# A helical minibinder against a halobacterial UspA domain

The target is a UspA domain protein from Halobacteria, a member of the universal stress protein family.

Target sequence: MQSSLVVVDSTDSNERLLAEAGQIAAGTDTPLVLLTRITEDEIVENAETLQAMSDAANTPLESNSAREVATRFASQAADEAFESVDGTVEYDAVTVVAEEGEFADEVIRVAAERGCDHVYVAGRQRSPTGKALFGDTAQRVVLNFDGPVTILTE

Starting binder, 70 residues: SHHVVSAEEMFYQDIRKILIERLAMLQAELAGLLNSGKATKEEIAATRQQVQNMKDFKAMFEAKIAELQQ

In silico complex, binder last:
Amino acid sequence: MQSSLVVVDSTDSNERLLAEAGQIAAGTDTPLVLLTRITEDEIVENAETLQAMSDAANTPLESNSAREVATRFASQAADEAFESVDGTVEYDAVTVVAEEGEFADEVIRVAAERGCDHVYVAGRQRSPTGKALFGDTAQRVVLNFDGPVTILTE
Amino acid sequence: SHHVVSAEEMFYQDIRKILIERLAMLQAELAGLLNSGKATKEEIAATRQQVQNMKDFKAMFEAKIAELQQ
């Protein structure tokens, strides 16, 4: 069974993108892979914040890792968006560590590993000249992914 | 209204929850020291300071969360 991959933006609700992918997935019994990115800087910054608070409070504080939080974020965003979808959407949320310039390669790699033959990604708003402006990841996925790519613009 | 929460805000919300739980534990510890009748003034003062430190951190995280929600 083929899967589809949805590129999840950790700074956004992803509501329209997830709802569109979810409606198609439910109608075709297609499982989704929800792929989110964090950076090494985010991992380090979160760990340093927790350590600084533990030191200042003079007590150990433990919390979920940045990777675990990002994965939970994607799952919660999907659950919320899929409330409007008729049918069941099966999905798996995955987080990779990558800089922005590396993320398209990770999207393509994960799509291949997970048997995804379709990628959904958000685009940017139209420019004043009417051209659709794509982010770096979307542009590079369109150019380099061997299969359909759906770009949702606003 | 919107219930949009970024992953960054979610990280701070997780920590805020931990701070609330730890504050409750420290307040219970302080109450125990006061009720025992055997705690020294230094022990009570130290625990009061820990309570205040935790309140200050909670307030800092609440301010950051508010910033992220704008």

The target's site combines helical surface, including Met53, Val69, Arg72 and Phe73, with loops around Ser10 and Leu61. The binder meets it with two helices and an N-terminal loop. All structures here are computed rather than measured, as is every verdict on whether a mutation strengthens, weakens or preserves binding. Each round mutates the binder, starting from the running best.

## Round 1: p.Ala7Leu

Due to p.Ala7Leu, the predicted interaction is reinforced. Ala7, in the binder's first helix, makes a backbone hydrogen bond with target Ser10 and rests against Ser10 and Phe73. Leucine keeps these contacts and also reaches target Val69 and Ala70, suggesting that it fills nonpolar space that a methyl group leaves open. This variant becomes the running best.

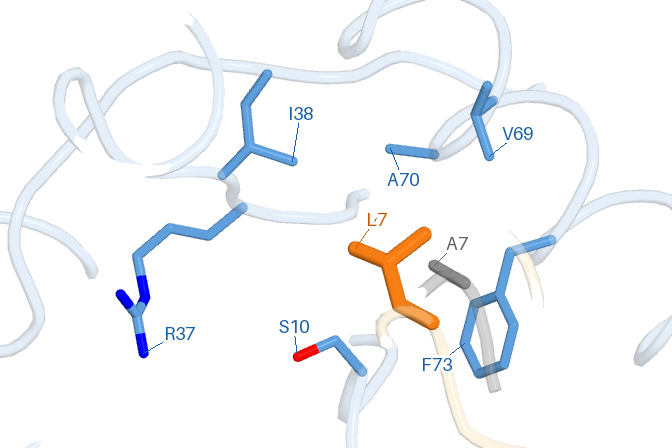
The p.Ala7Leu site, with the old side chain gray, the new one orange, and target residues including Ser10, Val69, Ala70 and Phe73 blue. In every panel, a dashed line is a polar contact in that particular model; the text follows the consensus of the predictions, so the two can differ.

## Round 2: p.Met54Trp

The modelled interface after p.Met54Trp is plausibly less stable. Met54, in the binder's second helix, lies against target Met53, Ala56 and Ala57. Tryptophan retains only Ala57 while reaching target Leu61, and binder Leu7 loses its backbone hydrogen bond. The rigid indole may shift the binder where flexible methionine settles in. Met54 stays.

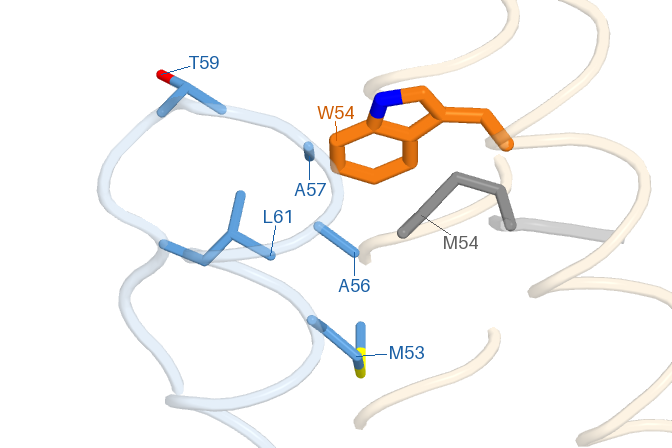
The p.Met54Trp site beside target Met53, Ala56, Ala57 and Leu61.

## Round 3: p.Phe11Met + p.Phe57Lys

When p.Phe11Met + p.Phe57Lys is introduced, the complex is predicted to be far weaker. Binder Phe11 had touched target Glu42, Ala66 and Val69, while binder Phe57 covered target Ala52, Met53 and Ala56. The variant cannot be placed reliably and is set aside. Burying lysine's charge on a nonpolar patch could be costly, but this round cannot separate the mutations.

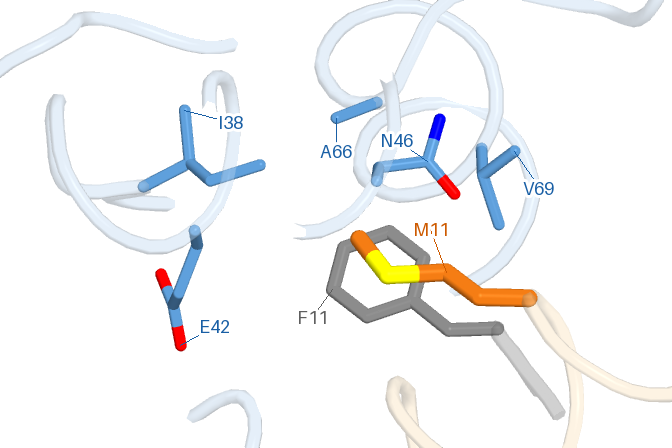
The p.Phe11Met site beside target Glu42, Ala66 and Val69.

## Round 4: p.Ile15Arg

The binder with p.Ile15Arg is a far stronger predicted hit than the running best. Both side chains reach from the first helix to target Thr49 and Met53, so local contacts do not explain the gain. Elsewhere, binder His3 meets target Glu80, and binder Val4 moves from target Ser13 to Phe73. A polar tip may suit the neighbourhood of target Glu45 and Asn46 better than isoleucine does. Arg15 is carried forward.

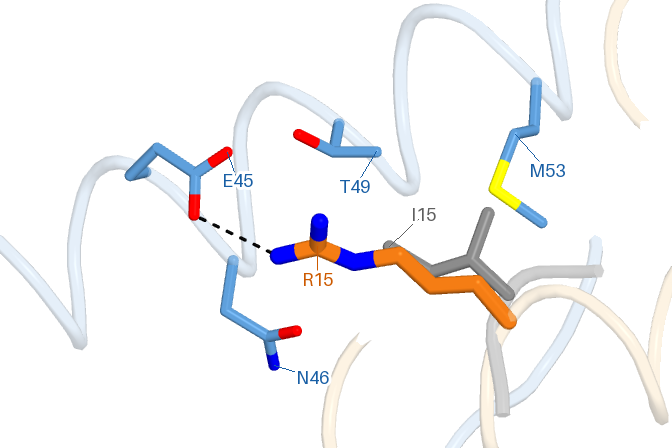
The p.Ile15Arg site beside target Glu45, Asn46, Thr49 and Met53.

## Round 5: p.Leu7Pro + p.Arg15Glu

For predicted binding, p.Leu7Pro + p.Arg15Glu is severely detrimental. No dependable arrangement of the complex emerges. Proline lacks an amide hydrogen and could disrupt the backbone bond to target Ser10, while glutamate brings negative charge toward target Glu45. Either or both may be responsible, and neither is kept.

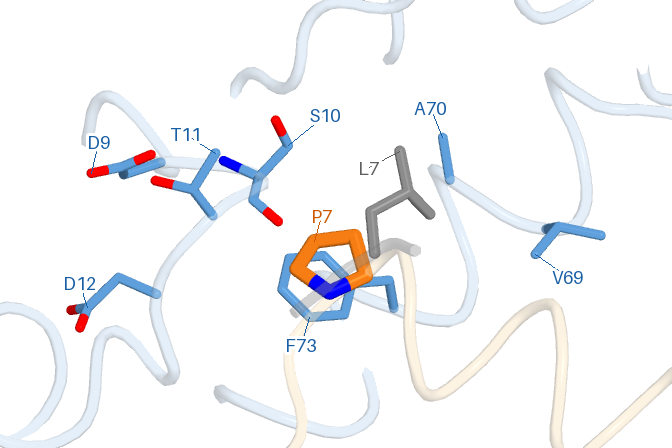
The p.Leu7Pro variant laid onto the earlier design's pose, beside target Ser10, Val69, Ala70 and Phe73.

## Round 6: p.Leu7Gln

Due to p.Leu7Gln, the computed interaction is greatly undermined. Glutamine preserves the backbone bond to target Ser10 and adds a hydrogen bond to target Thr36, but loses contact with Val69. The new bond probably fails to repay the cost of stripping water from an amide beside target Ala70 and Phe73. Leu7 stays.

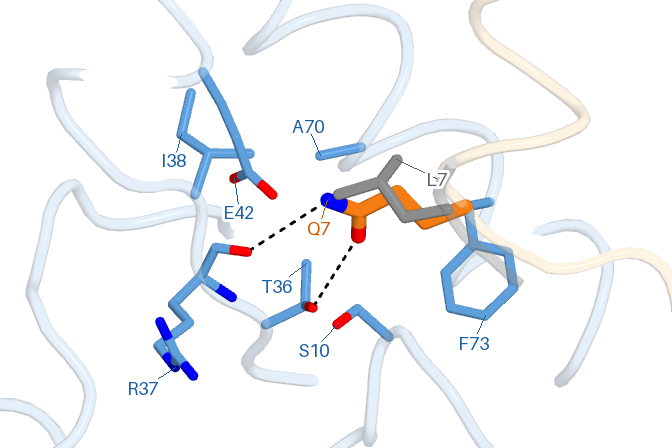
The p.Leu7Gln site beside target Ser10, Thr36, Ala70 and Phe73.

## Round 7: p.Ser6Met

The modelled interface after p.Ser6Met is plausibly as stable as before. Ser6, in the binder's N-terminal loop, touches target Thr11. Methionine instead meets target Asp12 and Ser13, while binder Val4 leaves target Phe73. This looks like an even exchange of peripheral contacts, and serine is retained.

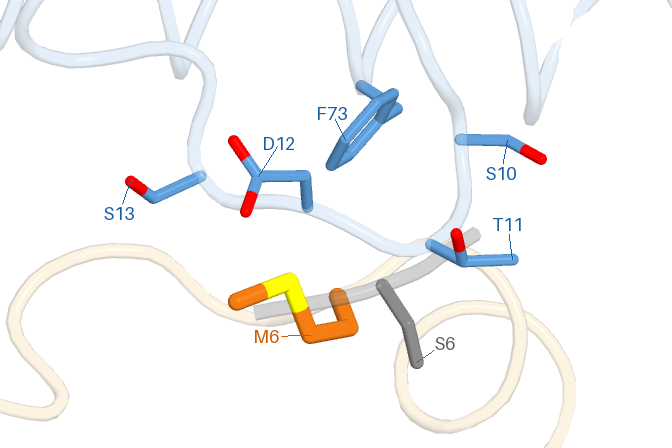
The p.Ser6Met site beside target Thr11, Asp12 and Ser13.

## Round 8: p.Arg15His

When p.Arg15His is introduced, the predicted strength of the complex is essentially no different. Histidine maintains the contacts with target Thr49 and Met53 and adds a hydrogen bond to target Asn46. Because histidine is mostly uncharged at neutral pH, polarity combined with packing may matter more here than positive charge. Arg15 stays.

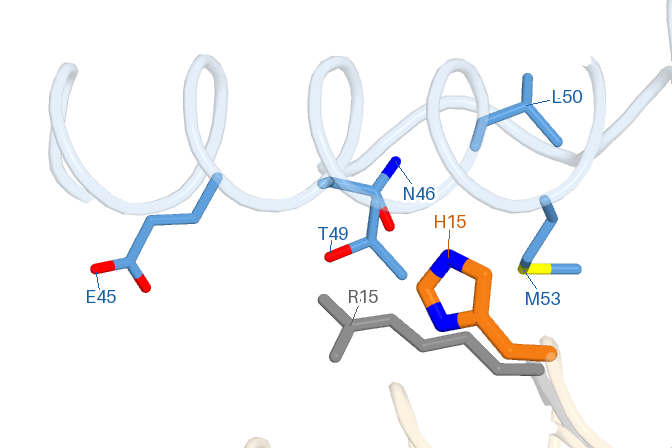
The p.Arg15His site beside target Asn46, Thr49 and Met53.

## Round 9: p.Phe11Met

The binder with p.Phe11Met is predicted to be a hit comparable to the running best. Methionine reaches the same target residues as the ring, Asn46, Ala66 and Val69, so aromaticity seems dispensable at this first-helix position. That points toward p.Phe57Lys as the main liability in round 3, although the background has since changed. Phe11 is retained.

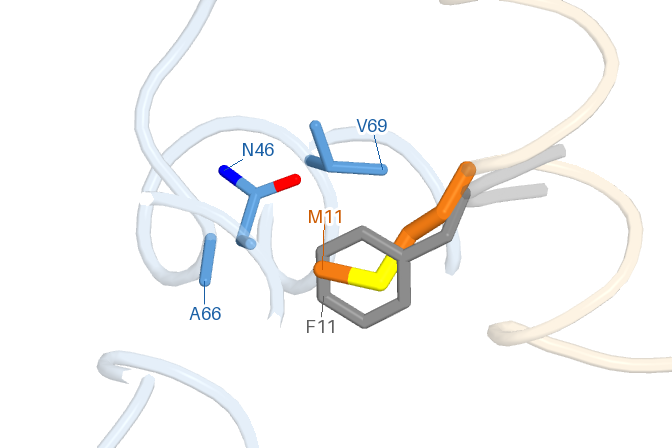
The p.Phe11Met site beside target Asn46, Ala66 and Val69.

## Round 10: p.Phe61Tyr

For binding to the target, p.Phe61Tyr is predicted to be strongly detrimental. Phe61, in the binder's second helix, leans on target Met53, whereas tyrosine meets target Thr49 instead. Binder His3 also loses target Glu80, and new hydrogen bonds from binder Arg15 do not compensate. The added hydroxyl may be hard to accommodate, displacing the ring from its nonpolar partner. Phe61 stays.

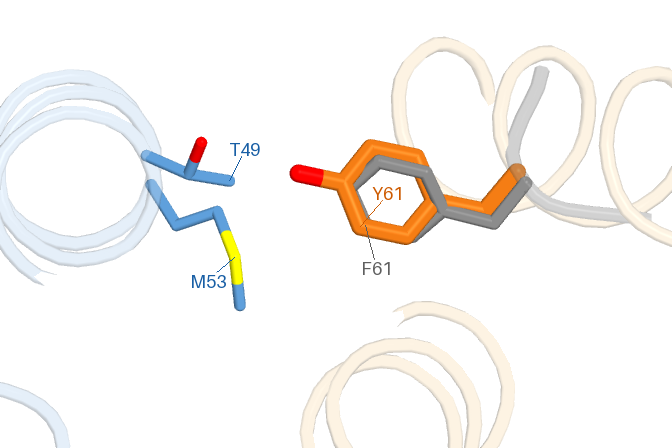
The p.Phe61Tyr site beside target Thr49 and Met53.

## Round 11: p.Asn53Trp

With p.Asn53Trp, the predicted interaction is undisturbed. Asn53, in the binder's second helix, hydrogen-bonds to the backbone of target Ala56. Tryptophan gives up that bond and spreads across target Ala56 and Ala57, while binder Arg15 and Ile18 shift from target Met53 to Leu50. Gains and losses appear to cancel, and asparagine remains.

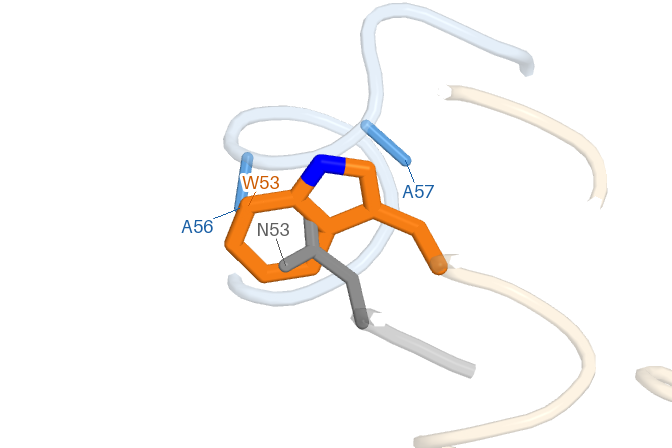
The p.Asn53Trp site beside target Ala56 and Ala57.

## Round 12: p.Arg22Thr

The modelled interface after p.Arg22Thr is plausibly more stable. At this position in the binder's first helix, both residues touch target Leu61, so the contacts offer no explanation. One possibility is that compact threonine supplies the same packing with less loss of side-chain freedom. Thr22 joins the running best.

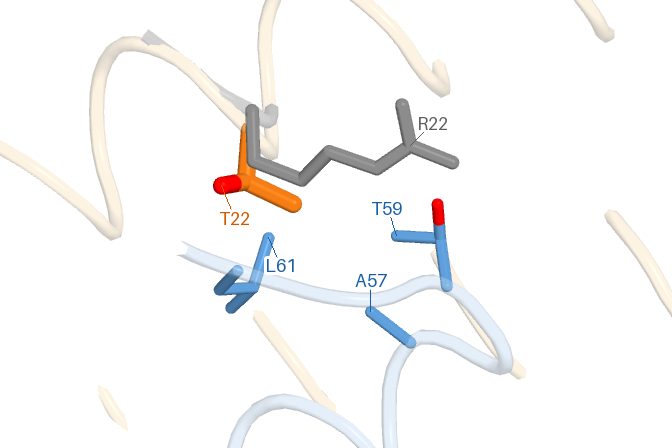
The p.Arg22Thr site beside target Ala57, Thr59 and Leu61.

## Round 13: p.Phe11Tyr + p.Asp14Ser

When p.Phe11Tyr + p.Asp14Ser is introduced, the complex is expected to be about as tight as before. Tyrosine keeps target Ala66 and Val69 but loses Asn46. Binder Asp14 had a hydrogen bond to target Ser63 and a salt bridge to target Arg72, whereas serine only grazes target Asn64 and Val69. Those polar links may contribute little, unless tyrosine offsets their loss. Neither mutation is kept.

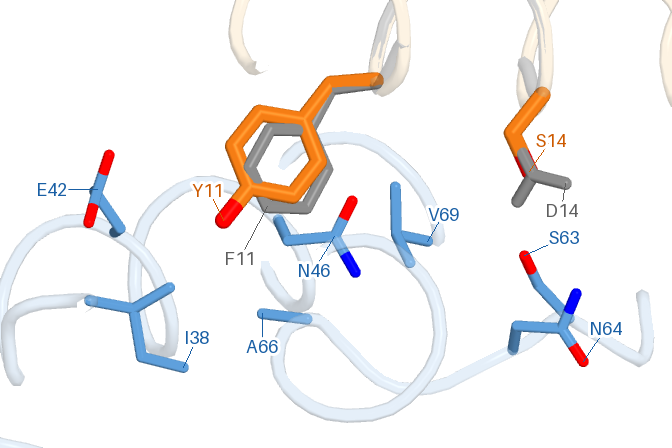
The p.Phe11Tyr + p.Asp14Ser sites beside target Asn46, Ser63, Asn64, Ala66 and Val69.

## Round 14: p.Lys17Arg

The binder with p.Lys17Arg is a computed hit on a par with the running best. Lys17, in the binder's first helix, has no consistent partner on the target. Arginine comes near the like charge of target Arg72 without evident penalty, perhaps because water screens the repulsion. The running best is unchanged.

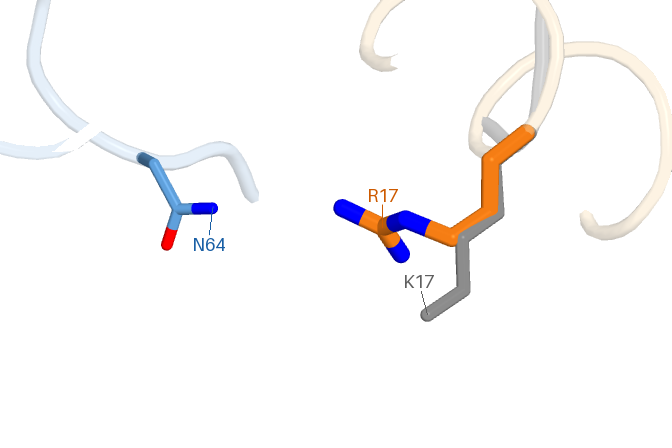
The p.Lys17Arg site beside target Asn64.

## Round 15: p.Lys17Arg + p.Leu19Ala

For predicted binding, p.Lys17Arg + p.Leu19Ala is beneficial. Binder Arg17 just brushes target Asn64. Further along the first helix, alanine reduces Leu19's packing against target Met53 to a glancing contact. Since arginine alone was neutral, the gain probably comes from alanine or from the combination. The contacts leave the reason unclear, though a smaller side chain might ease crowding around target Met53. Both mutations are carried forward.

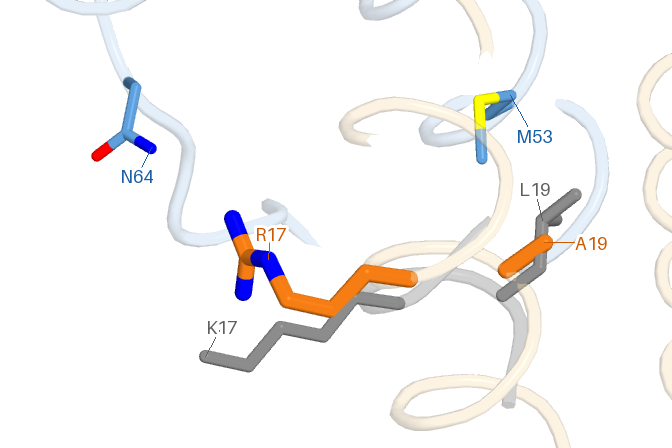
The p.Lys17Arg + p.Leu19Ala sites beside target Met53 and Asn64.

## Round 16: p.Phe11Trp + p.Phe57Val

Due to p.Phe11Trp + p.Phe57Val, the modelled interaction is sharply undermined. Tryptophan gains target Glu42 but loses Val69, and valine keeps target Met53 while uncovering Ala52 and Ala56. Lost coverage at binder position 57 would agree with round 3, but an oversized residue at position 11 could also contribute. Both phenylalanines stay.

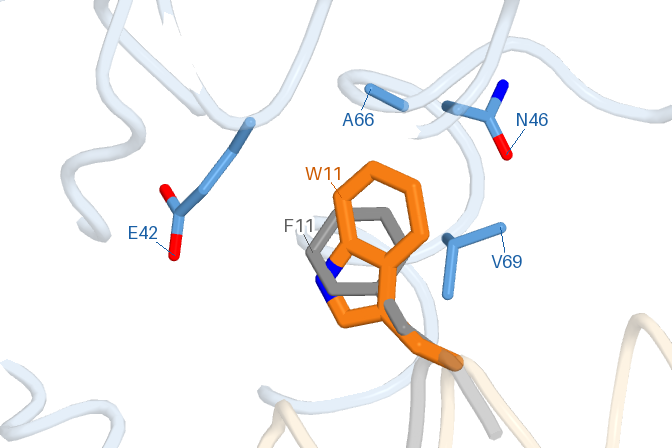
The p.Phe11Trp site beside target Glu42, Asn46, Ala66 and Val69.

## Round 17: p.Glu8Asp

The predicted interface after p.Glu8Asp is plausibly as stable as before. Glu8, in the binder's first helix, scarcely reaches target Ser10. Aspartate sits near the like charge of target Glu42, while binder Val5 gains a backbone hydrogen bond with target Ser13. These effects may be small or may offset each other. Glu8 is retained.

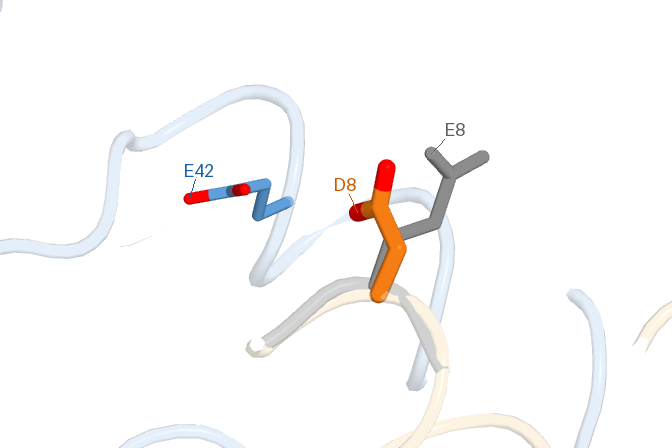
The p.Glu8Asp site beside target Glu42.

## Round 18: p.Arg17Thr

When p.Arg17Thr is introduced, the computed strength of the complex is much the same. Arginine's faint contact with target Asn64 disappears, and threonine finds no lasting partner. This indifference supports the inference that binder Ala19 supplied the gain in round 15. Arg17 stays.

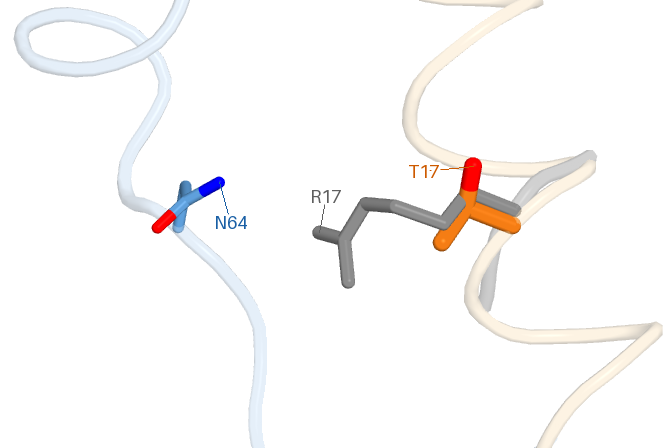
The p.Arg17Thr site beside target Asn64.

## Round 19: p.Phe57Tyr

The binder with p.Phe57Tyr is a predicted hit comparable to the running best. Tyrosine still covers target Ala52 and Met53, though it loses Ala56. Keeping the ring seems to preserve enough packing, and the hydroxyl is tolerated here as it was not at binder position 61. Phe57 is retained.

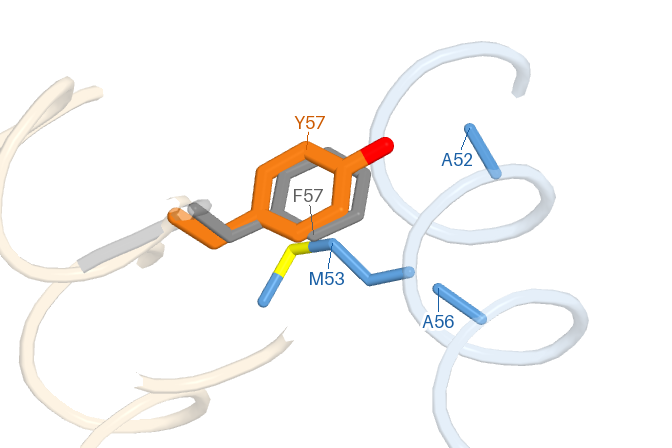
The p.Phe57Tyr site beside target Ala52, Met53 and Ala56.

## What the target asks of a binder

The overall best is the round 15 design, p.Ala7Leu + p.Ile15Arg + p.Lys17Arg + p.Leu19Ala + p.Arg22Thr. It is predicted to bind far better than the starting binder, and its interface is modelled with confidence.

Final sequence: SHHVVSLEEMFYQDRRRIAIETLAMLQAELAGLLNSGKATKEEIAATRQQVQNMKDFKAMFEAKIAELQQ

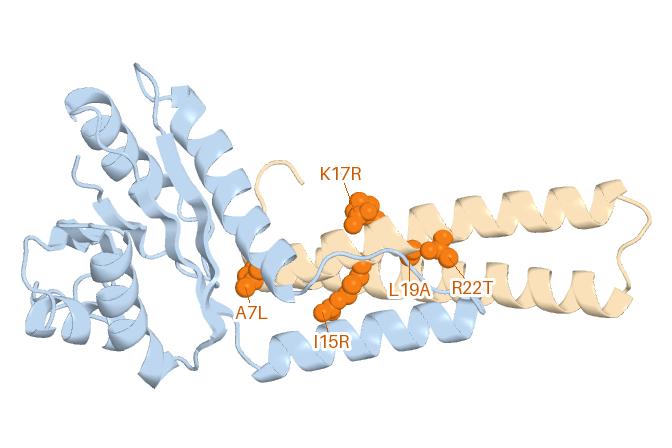
The final complex, with the target pale blue, the binder pale orange, and side chains that differ from the start as orange spheres.

The predictions favor nonpolar coverage of two target patches. Around target Val69, Ala70 and Phe73, the binder places Leu7, Met10 and Phe11, with a backbone hydrogen bond from Leu7 to target Ser10. Leucine is the preferred residue among those tried at position 7, while position 11 also accepts methionine. Around target Met53, the binder's second helix fares best with flexible methionine at 54, an aromatic ring at 57 and phenylalanine at 61.

Along the binder's first helix, the predictions favor a polar residue that can also pack, arginine or histidine, at 15, and compact residues at 19 and 22. Binder positions 6, 8, 17 and 53 tolerate the substitutions tried, and the salt bridge from Asp14 appears dispensable, at least alongside Tyr11.

The computed outcomes argue against glutamine at binder position 7, tryptophan at 54 and tyrosine at 61. They also disfavor Pro7 with Glu15, Met11 with Lys57, and Trp11 with Val57, although blame within each pair is less certain. Added hydrogen bonds are not expected to make up for disturbed packing on either patch.